Q: One tyrosine stands out on the target, on a strand among leucine, isoleucine and valine side chains. What protein is this, and what is set against it?

A: The target is a VRR-NUC domain-containing protein from Rothia, possibly just one domain of it, and the binder is a 92-residue minibinder. Every structure and outcome here is a computational prediction, and none comes from an assay.

Q: These are the starting sequences.

Target: MSASEIRLHNINQWTEKQFQDNVIDLAKQLGYDLIYHTHDSRRSQPGFPDLVLINSRTGRTLWRELKSAKGRIRKEQQMWIDGLKAAGHDAEVWRPEDWFSERIRNELLGKVVA

Binder: GLLEQFEKLKKFFERLIKELSPSEDPELKKQAKDALDFLKKFDKKYDKYKKKKKKKGKKDDDDDEEEFEDEMEAALIQALIAAAELLRKLRS

Here is the predicted structure of the unmutated complex.
Amino acid sequence: MSASEIRLHNINQWTEKQFQDNVIDLAKQLGYDLIYHTHDSRRSQPGFPDLVLINSRTGRTLWRELKSAKGRIRKEQQMWIDGLKAAGHDAEVWRPEDWFSERIRNELLGKVVA
Amino acid sequence: GLLEQFEKLKKFFERLIKELSPSEDPELKKQAKDALDFLKKFDKKYDKYKKKKKKKGKKDDDDDEEEFEDEMEAALIQALIAAAELLRKLRS
């Protein structure tokens, strides 16, 4: 098994909590200073995205539902994402594979990924 | 926590209000002021909750605490949405 395959396997084993913590740390490093995140899903609005990430200097704002590699998107979560997209907001789902591929880093940086 | 994020948002709106004058859109400045006022009204609500909790017996503290924390989170989400909308309009 290649080093790359081992790294992906380990990242795919992240719990949602571990994934969230790593994403938040990266977002802070990249200048995101207004961050909402859930500690307990029972306390959020039904289906509201796990993360709201705002860089107040650039105005870049991301709404992100975080899922483990195997986690399913609930209906309420999809409704929130669809509604935010329809309102013109950058709302998407992130999974650990998106960390490995650097999609998450690129989206935080505002880069267009082909 | 939640209280820290409330303070960061209040500071953000205060800064934005100062920076939006005199040549900025008055509507955006009003929206920032309304958001700040909303957060300040919640501070008063939180103070009342703390006083009520001190006087109340312990029997139902968990249910009251959960209800208030849900209300705090909803208020924070509303304020974050307002911040994101203002920033999006300023970037356009």

How do they meet?

A: The binder's first and third helices lie against the target's strands, around that tyrosine, Tyr36, and reach the neighboring loops. Each step mutates the best design so far, the incumbent, and is compared with it. Mutated residues always belong to the binder.

Q: The first step takes glutamate 69 to glutamine and leucine 87 to glutamine. Glu69 forms a salt bridge with target Arg43, and Leu87 rests on target Gly59. What happens?

A: The pair is expected to reduce affinity. No reliable binding pose emerges, so the new contacts are unknown. Losing either a charge pair or a nonpolar contact could be responsible.

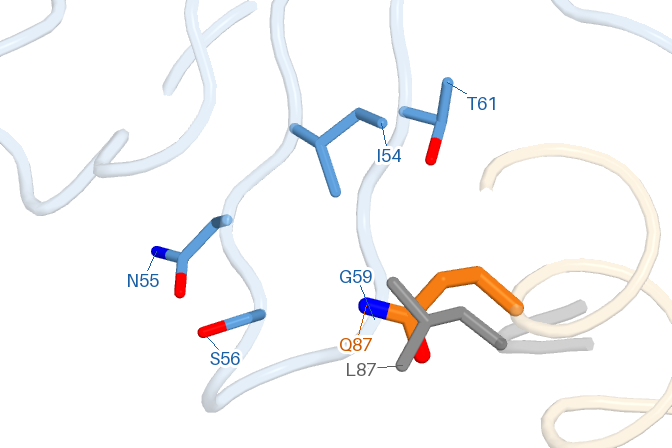
Leucine 87 to glutamine near target Ser56, Gly59 and Thr61, with the old side chain gray, the new one orange and target residues blue. Dashes in these pictures mark polar contacts in a single prediction; the discussion ignores those that don't recur across predictions.

Q: What about glutamate 73 to tryptophan with arginine 88 to phenylalanine? Glu73 lies against target Tyr36 and hydrogen-bonds to it, while Arg88 only grazes target Ala87, Gly88 and His89.

A: A large reduction in affinity is expected, and the binder's placement becomes uncertain. Tryptophan may crowd Tyr36, though the two mutations cannot be separated.

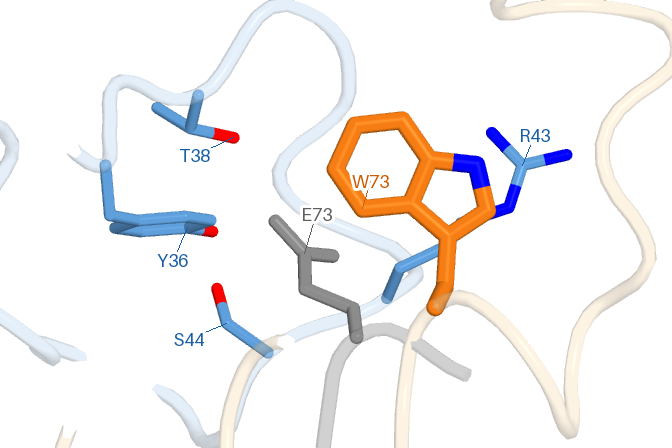
Glutamate 73 to tryptophan, with target Tyr36, Thr38, Arg43 and Ser44.

Q: Next come isoleucine 81 to alanine and glutamate 85 to glutamine. Ile81 touches target Trp63, and Glu85 contacts and hydrogen-bonds to target His89.

A: These are expected to reduce affinity, again without a trustworthy pose. Alanine may leave too little nonpolar surface against Trp63, or the lost charge may matter.

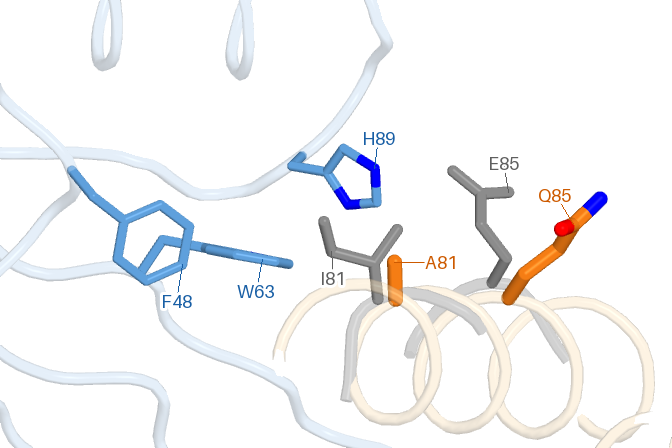
Isoleucine 81 to alanine and glutamate 85 to glutamine, with target Phe48, Trp63 and His89.

Q: And leucine 9 to isoleucine with glutamate 66 to glutamine? Leu9 sits against target Leu34, and Glu66 brushes target Arg42 and Arg43.

A: Together they are expected to enhance affinity, and both enter the incumbent. Ile9 keeps the Leu34 contact, and Gln66 just brushes Arg42. Elsewhere, binder Leu2 reaches target His39, and binder Glu69 gains contact and a salt bridge with Arg42. A subtle repositioning of the helices may help, but neither mutation can be credited alone.

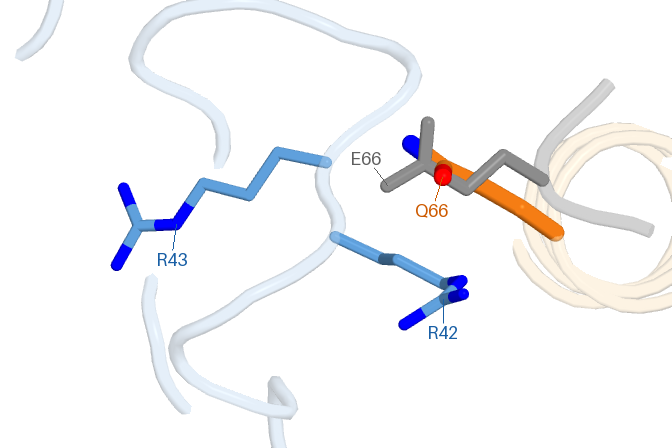
Glutamate 66 to glutamine, with target Arg42 and Arg43.

Q: What of isoleucine 81 to phenylalanine? In this incumbent, Ile81 has no consistent contact with the target.

A: This mutation is expected to enhance affinity and is carried forward. Phe81 nestles against target Phe48, Trp63 and Leu84, so the larger ring probably fills a hydrophobic patch that isoleucine reaches poorly. Binder Arg91 also gains a hydrogen bond to the backbone of target Arg57. The gain comes despite binder Glu85 leaving target His89 and binder Glu69 no longer lying against target Arg42.

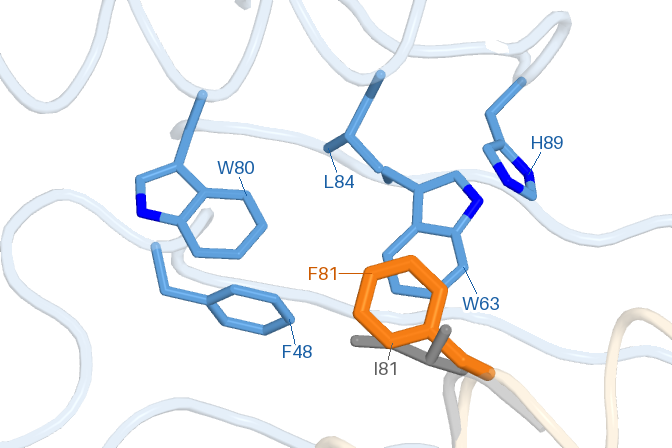
Isoleucine 81 to phenylalanine, with target Phe48, Trp63, Trp80, Leu84 and His89.

Q: Now take aspartate 60 to proline and leucine 76 to alanine. Asp60 is in a loop, clear of the target, and Leu76 leans on target Tyr36.

A: Enhanced affinity is expected, and the incumbent takes both. Pro60 stays off the target, while Ala76 still touches Tyr36. Binder Gln5, Ile9 and Asp70 gain contacts with target His37, Tyr36 and Ser44, respectively. The smaller alanine may let the helices settle closer around the tyrosine, or proline may stiffen the loop.

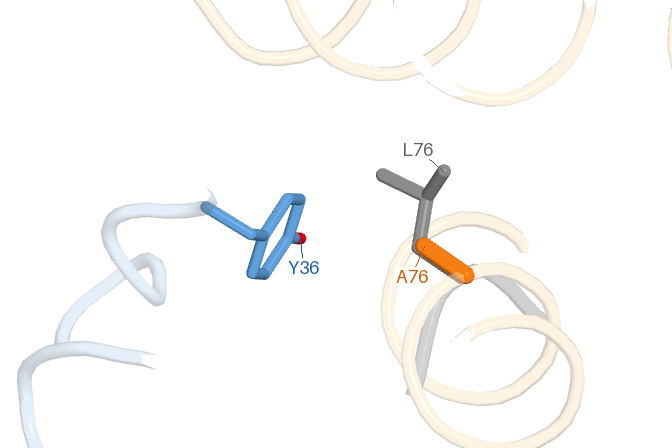
Leucine 76 to alanine, beside target Tyr36.

Q: How about leucine 3 to alanine with lysine 8 to glutamine? Leu3 has no lasting target contact, and Lys8 skims target Leu34.

A: Affinity is expected to stay about the same, so the incumbent stands. Ala3 remains out of contact and Gln8 only skims Leu34, which suggests that both are peripheral.

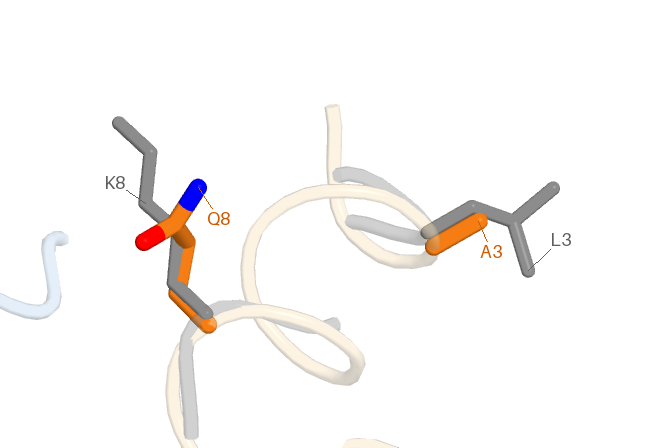
Lysine 8 to glutamine and leucine 3 to alanine, with no target residue close enough to draw.

Q: Glu67 makes glancing contact with target Arg43. What does glutamate 67 to aspartate do?

A: Little change in affinity is expected, and it is not kept. Asp67 does form a salt bridge with Arg43, but an exposed charge pair competes with water and may add little.

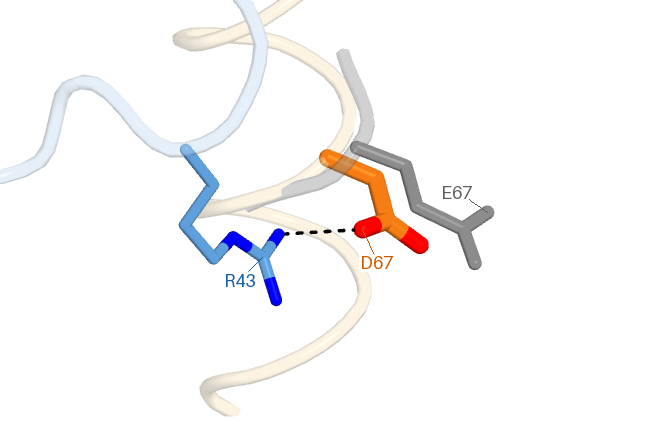
Glutamate 67 to aspartate, beside target Arg43.

Q: And aspartate 63 to glutamate, where Asp63 also grazes target Arg43?

A: Predicted affinity holds roughly level, so the incumbent stays. Glu63 has no stable contact, binder Gln66 leaves Arg43, and binder Leu2 meets target His39. These shifts may cancel or simply be minor.

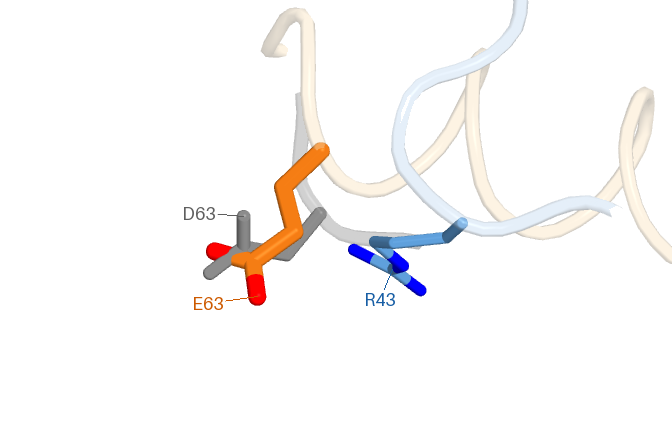
Aspartate 63 to glutamate, near target Arg43.

Q: What about lysine 59 to glycine, at a loop position with no regular target contact?

A: It is expected to leave affinity essentially unchanged and is set aside. Glycine makes no contact either, and the loop apparently tolerates the extra flexibility.

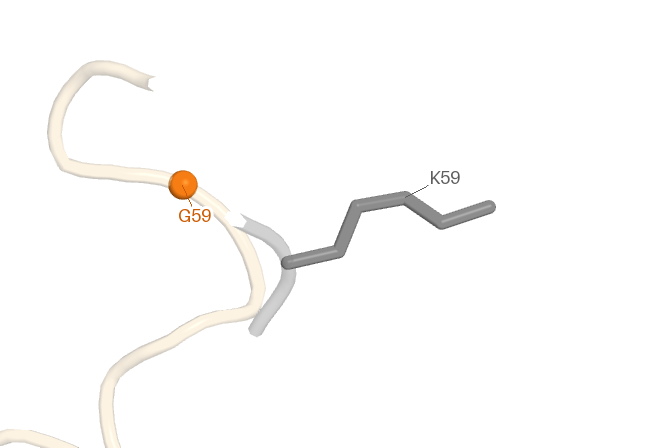
Lysine 59 to glycine, with the old binder laid onto the new pose and no target residue close enough to draw.

Q: Suppose lysine 8 to glutamine comes alone, with Lys8 skimming target Leu34 as before.

A: No real change in affinity is expected, and Lys8 stays. Gln8 hardly reaches Leu34. Binder Leu2 gains contact and a backbone hydrogen bond with target His39, to no evident benefit.

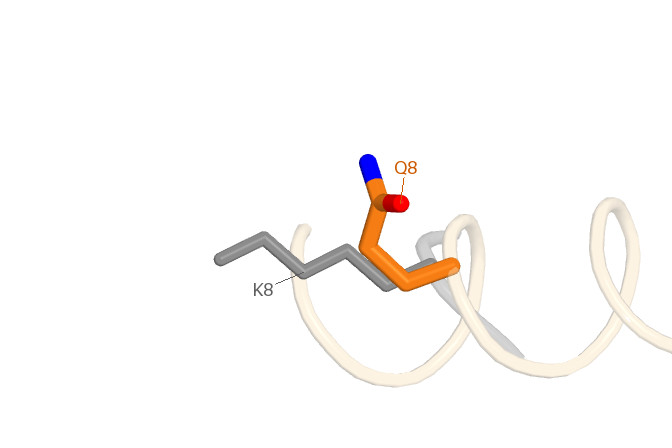
Lysine 8 to glutamine, with no target residue close enough to draw.

Q: Consider leucine 80 to arginine with arginine 91 to phenylalanine. Leu80 sits among target Leu34, Tyr36 and Val52. Arg91 runs along target Arg57, Thr58 and Gly59, hydrogen-bonding to the backbone of Ser56 and Arg57.

A: This is expected to reduce affinity greatly, and no dependable pose is found. Either mutation could do it: arginine would put a charge into a hydrophobic patch, and a phenyl ring cannot donate those hydrogen bonds.

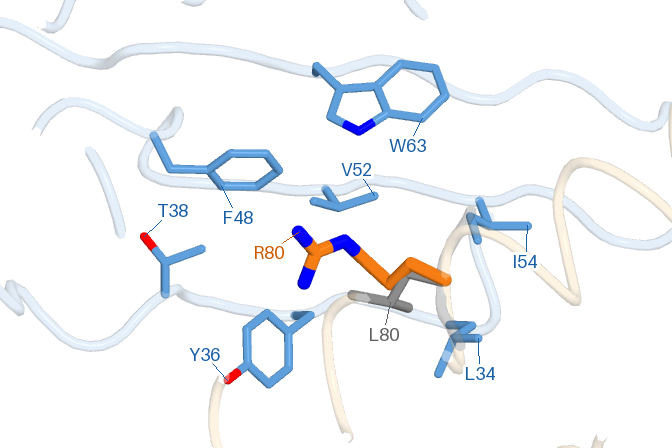
Leucine 80 to arginine, with the variant laid onto the earlier design's pose, among target residues including Leu34, Tyr36 and Val52.

Q: And aspartate 64 to alanine? Asp64 makes no persistent contact with the target.

A: Expected affinity is much the same, and the incumbent remains. Ala64 is also out of contact, so this charge seems dispensable.

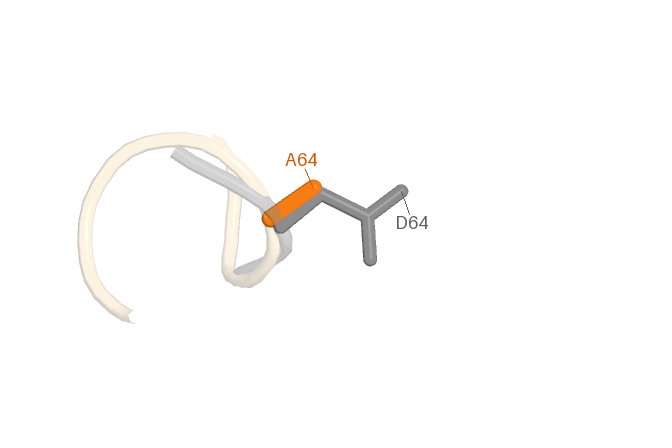
Aspartate 64 to alanine, with no target residue close enough to draw.

Q: What follows from glutamine 5 to asparagine with arginine 91 to lysine? Gln5 touches target Tyr36 and His37 and hydrogen-bonds to the His37 backbone. Arg91 grips the target loop from Ser56 to Gly59.

A: Though conservative, the mutations are expected to reduce affinity. Asn5 keeps Tyr36 and the hydrogen bond but no longer lies against His37. Lys91 keeps Thr58, Gly59 and the Arg57 backbone bond, but loses the Ser56 bond and its other contact with Arg57. Asparagine's shorter reach and lysine's lack of a broad guanidinium group may both contribute.

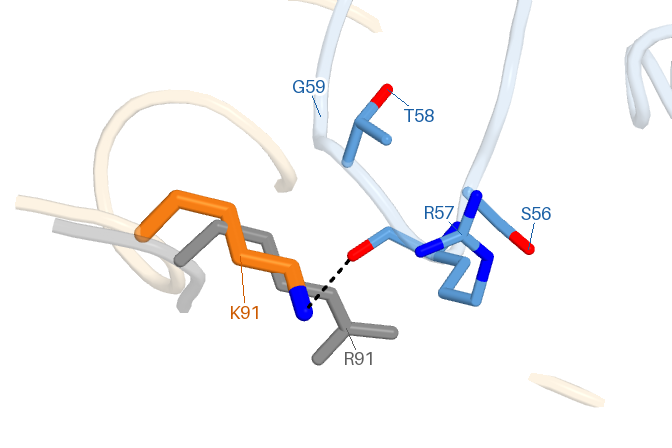
Arginine 91 to lysine, with target Ser56, Arg57, Thr58 and Gly59.

Q: Then there is lysine 56 to threonine with arginine 88 to lysine. Neither residue steadily touches the target in this incumbent.

A: The pair is expected to make little difference to affinity and is not adopted. Both replacements stay off the target. Binder Ile77 loses target Gln45, apparently a minor contact.

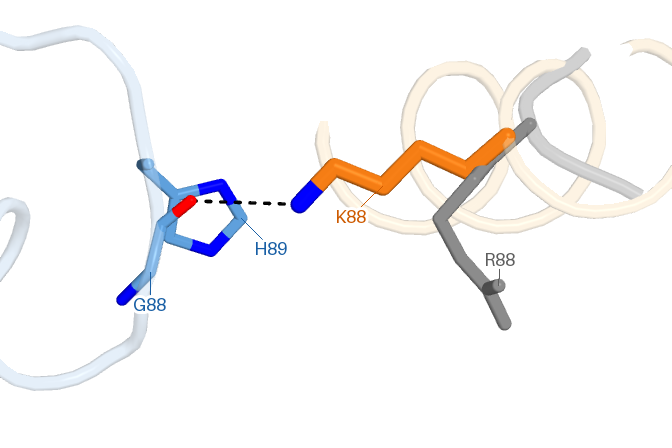
Arginine 88 to lysine, near target Gly88 and His89.

Q: How do glutamine 5 to alanine and arginine 15 to lysine fare? Gln5 holds target Tyr36 and His37, and Arg15 forms a salt bridge with target Asp33.

A: Reduced affinity is expected. Ala5 retains only Tyr36, and Lys15 loses the salt bridge despite keeping the charge. Either loss could loosen the first helix, and binder Leu2 reaching target His39 does not compensate.

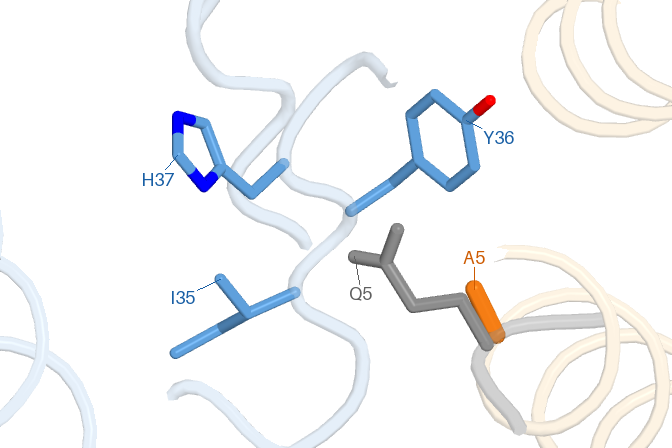
Glutamine 5 to alanine, with target Ile35, Tyr36 and His37.

Q: Gln66 lies against target Arg43. What about glutamine 66 to lysine?

A: Affinity is expected to be roughly unaffected, so Gln66 stays. Lys66 also lies against Arg43. Like charges might repel, but these flexible side chains can probably keep their tips apart.

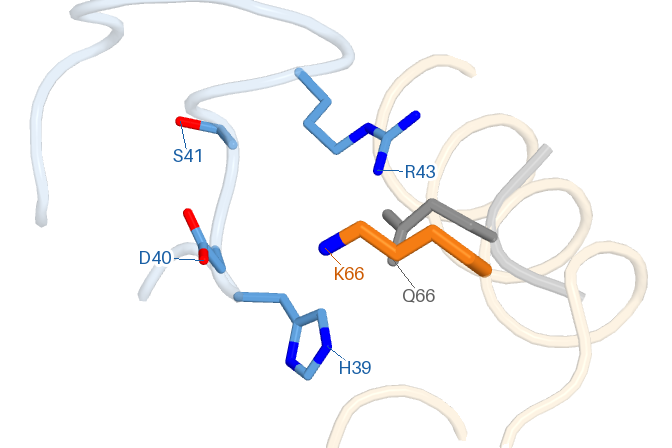
Glutamine 66 to lysine, with target His39, Asp40, Ser41 and Arg43.

Q: And glutamine 5 to lysine with glutamate 73 to asparagine? Gln5 has its Tyr36 and His37 contacts, and Glu73 now rests on target Tyr36 and Thr38.

A: The combination is expected to reduce affinity. Lys5 keeps Tyr36 and the backbone bond but no longer lies against His37. Asn73 hydrogen-bonds to Tyr36 but stops resting on it and on Thr38. The new bond may not repay the lost surface contact.

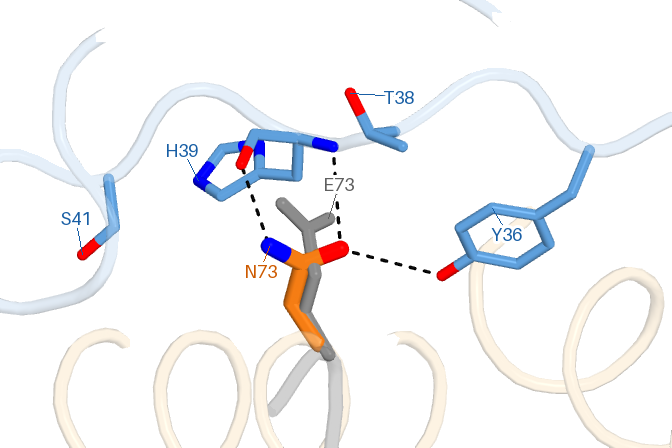
Glutamate 73 to asparagine, with target Tyr36, Thr38, His39 and Ser41.

Q: What if the same residues, with the same contacts, go from glutamine 5 to glutamate and glutamate 73 to aspartate?

A: Here too, a reduction in affinity is expected. Glu5 touches only Tyr36, probably because a carboxylate cannot donate a hydrogen bond to the His37 backbone. Asp73, like asparagine, trades its close fit for a hydrogen bond to Tyr36. It keeps the charge, so length may matter, though the share of each mutation is unknown.

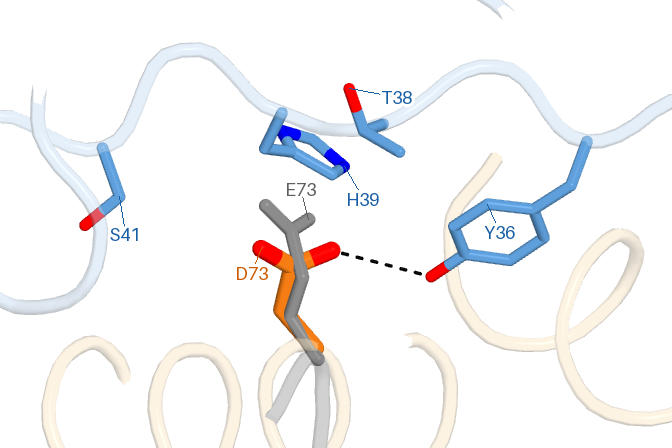
Glutamate 73 to aspartate, with target Tyr36, Thr38, His39 and Ser41.

Q: Which design comes out best?

A: The incumbent carrying Ile9, Pro60, Gln66, Ala76 and Phe81. These mutations are expected to enhance affinity greatly over the start, and the interface is predicted with confidence.

Its sequence is: GLLEQFEKIKKFFERLIKELSPSEDPELKKQAKDALDFLKKFDKKYDKYKKKKKKKGKKPDDDDEQEFEDEMEAAAIQALFAAAELLRKLRS

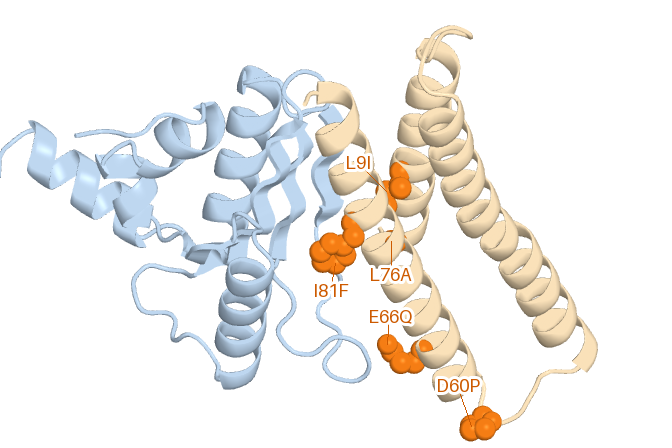
The whole final complex, with the target pale blue, the binder pale orange and side chains that differ from the start as orange spheres.

Q: So what does this target want from a binder?

A: The predictions favor a nonpolar center. Binder Leu2, Ile9, Ala76 and Leu80 surround target Tyr36, while binder Phe12, Ile77 and Ala84 cover target Leu34, Phe48 and Thr61, respectively. The clearest lesson, from a single mutation, is an aromatic ring at binder position 81 against target Phe48, Trp63 and Leu84. A small residue at 76 is also favored, though only in company with Pro60.

Around that center, the predictions favor long polar side chains: Gln5 for the backbone of target His37, Glu73 against target Tyr36 and Thr38, Arg15 for target Asp33, and Arg91 for the backbone of target Ser56 and Arg57. They disfavor swapping these, even for close relatives, as well as a charge at 80 or alanine at 81, although all that evidence comes from paired mutations. Further changes near target Arg43, or at binder positions away from the interface, offer little predicted gain.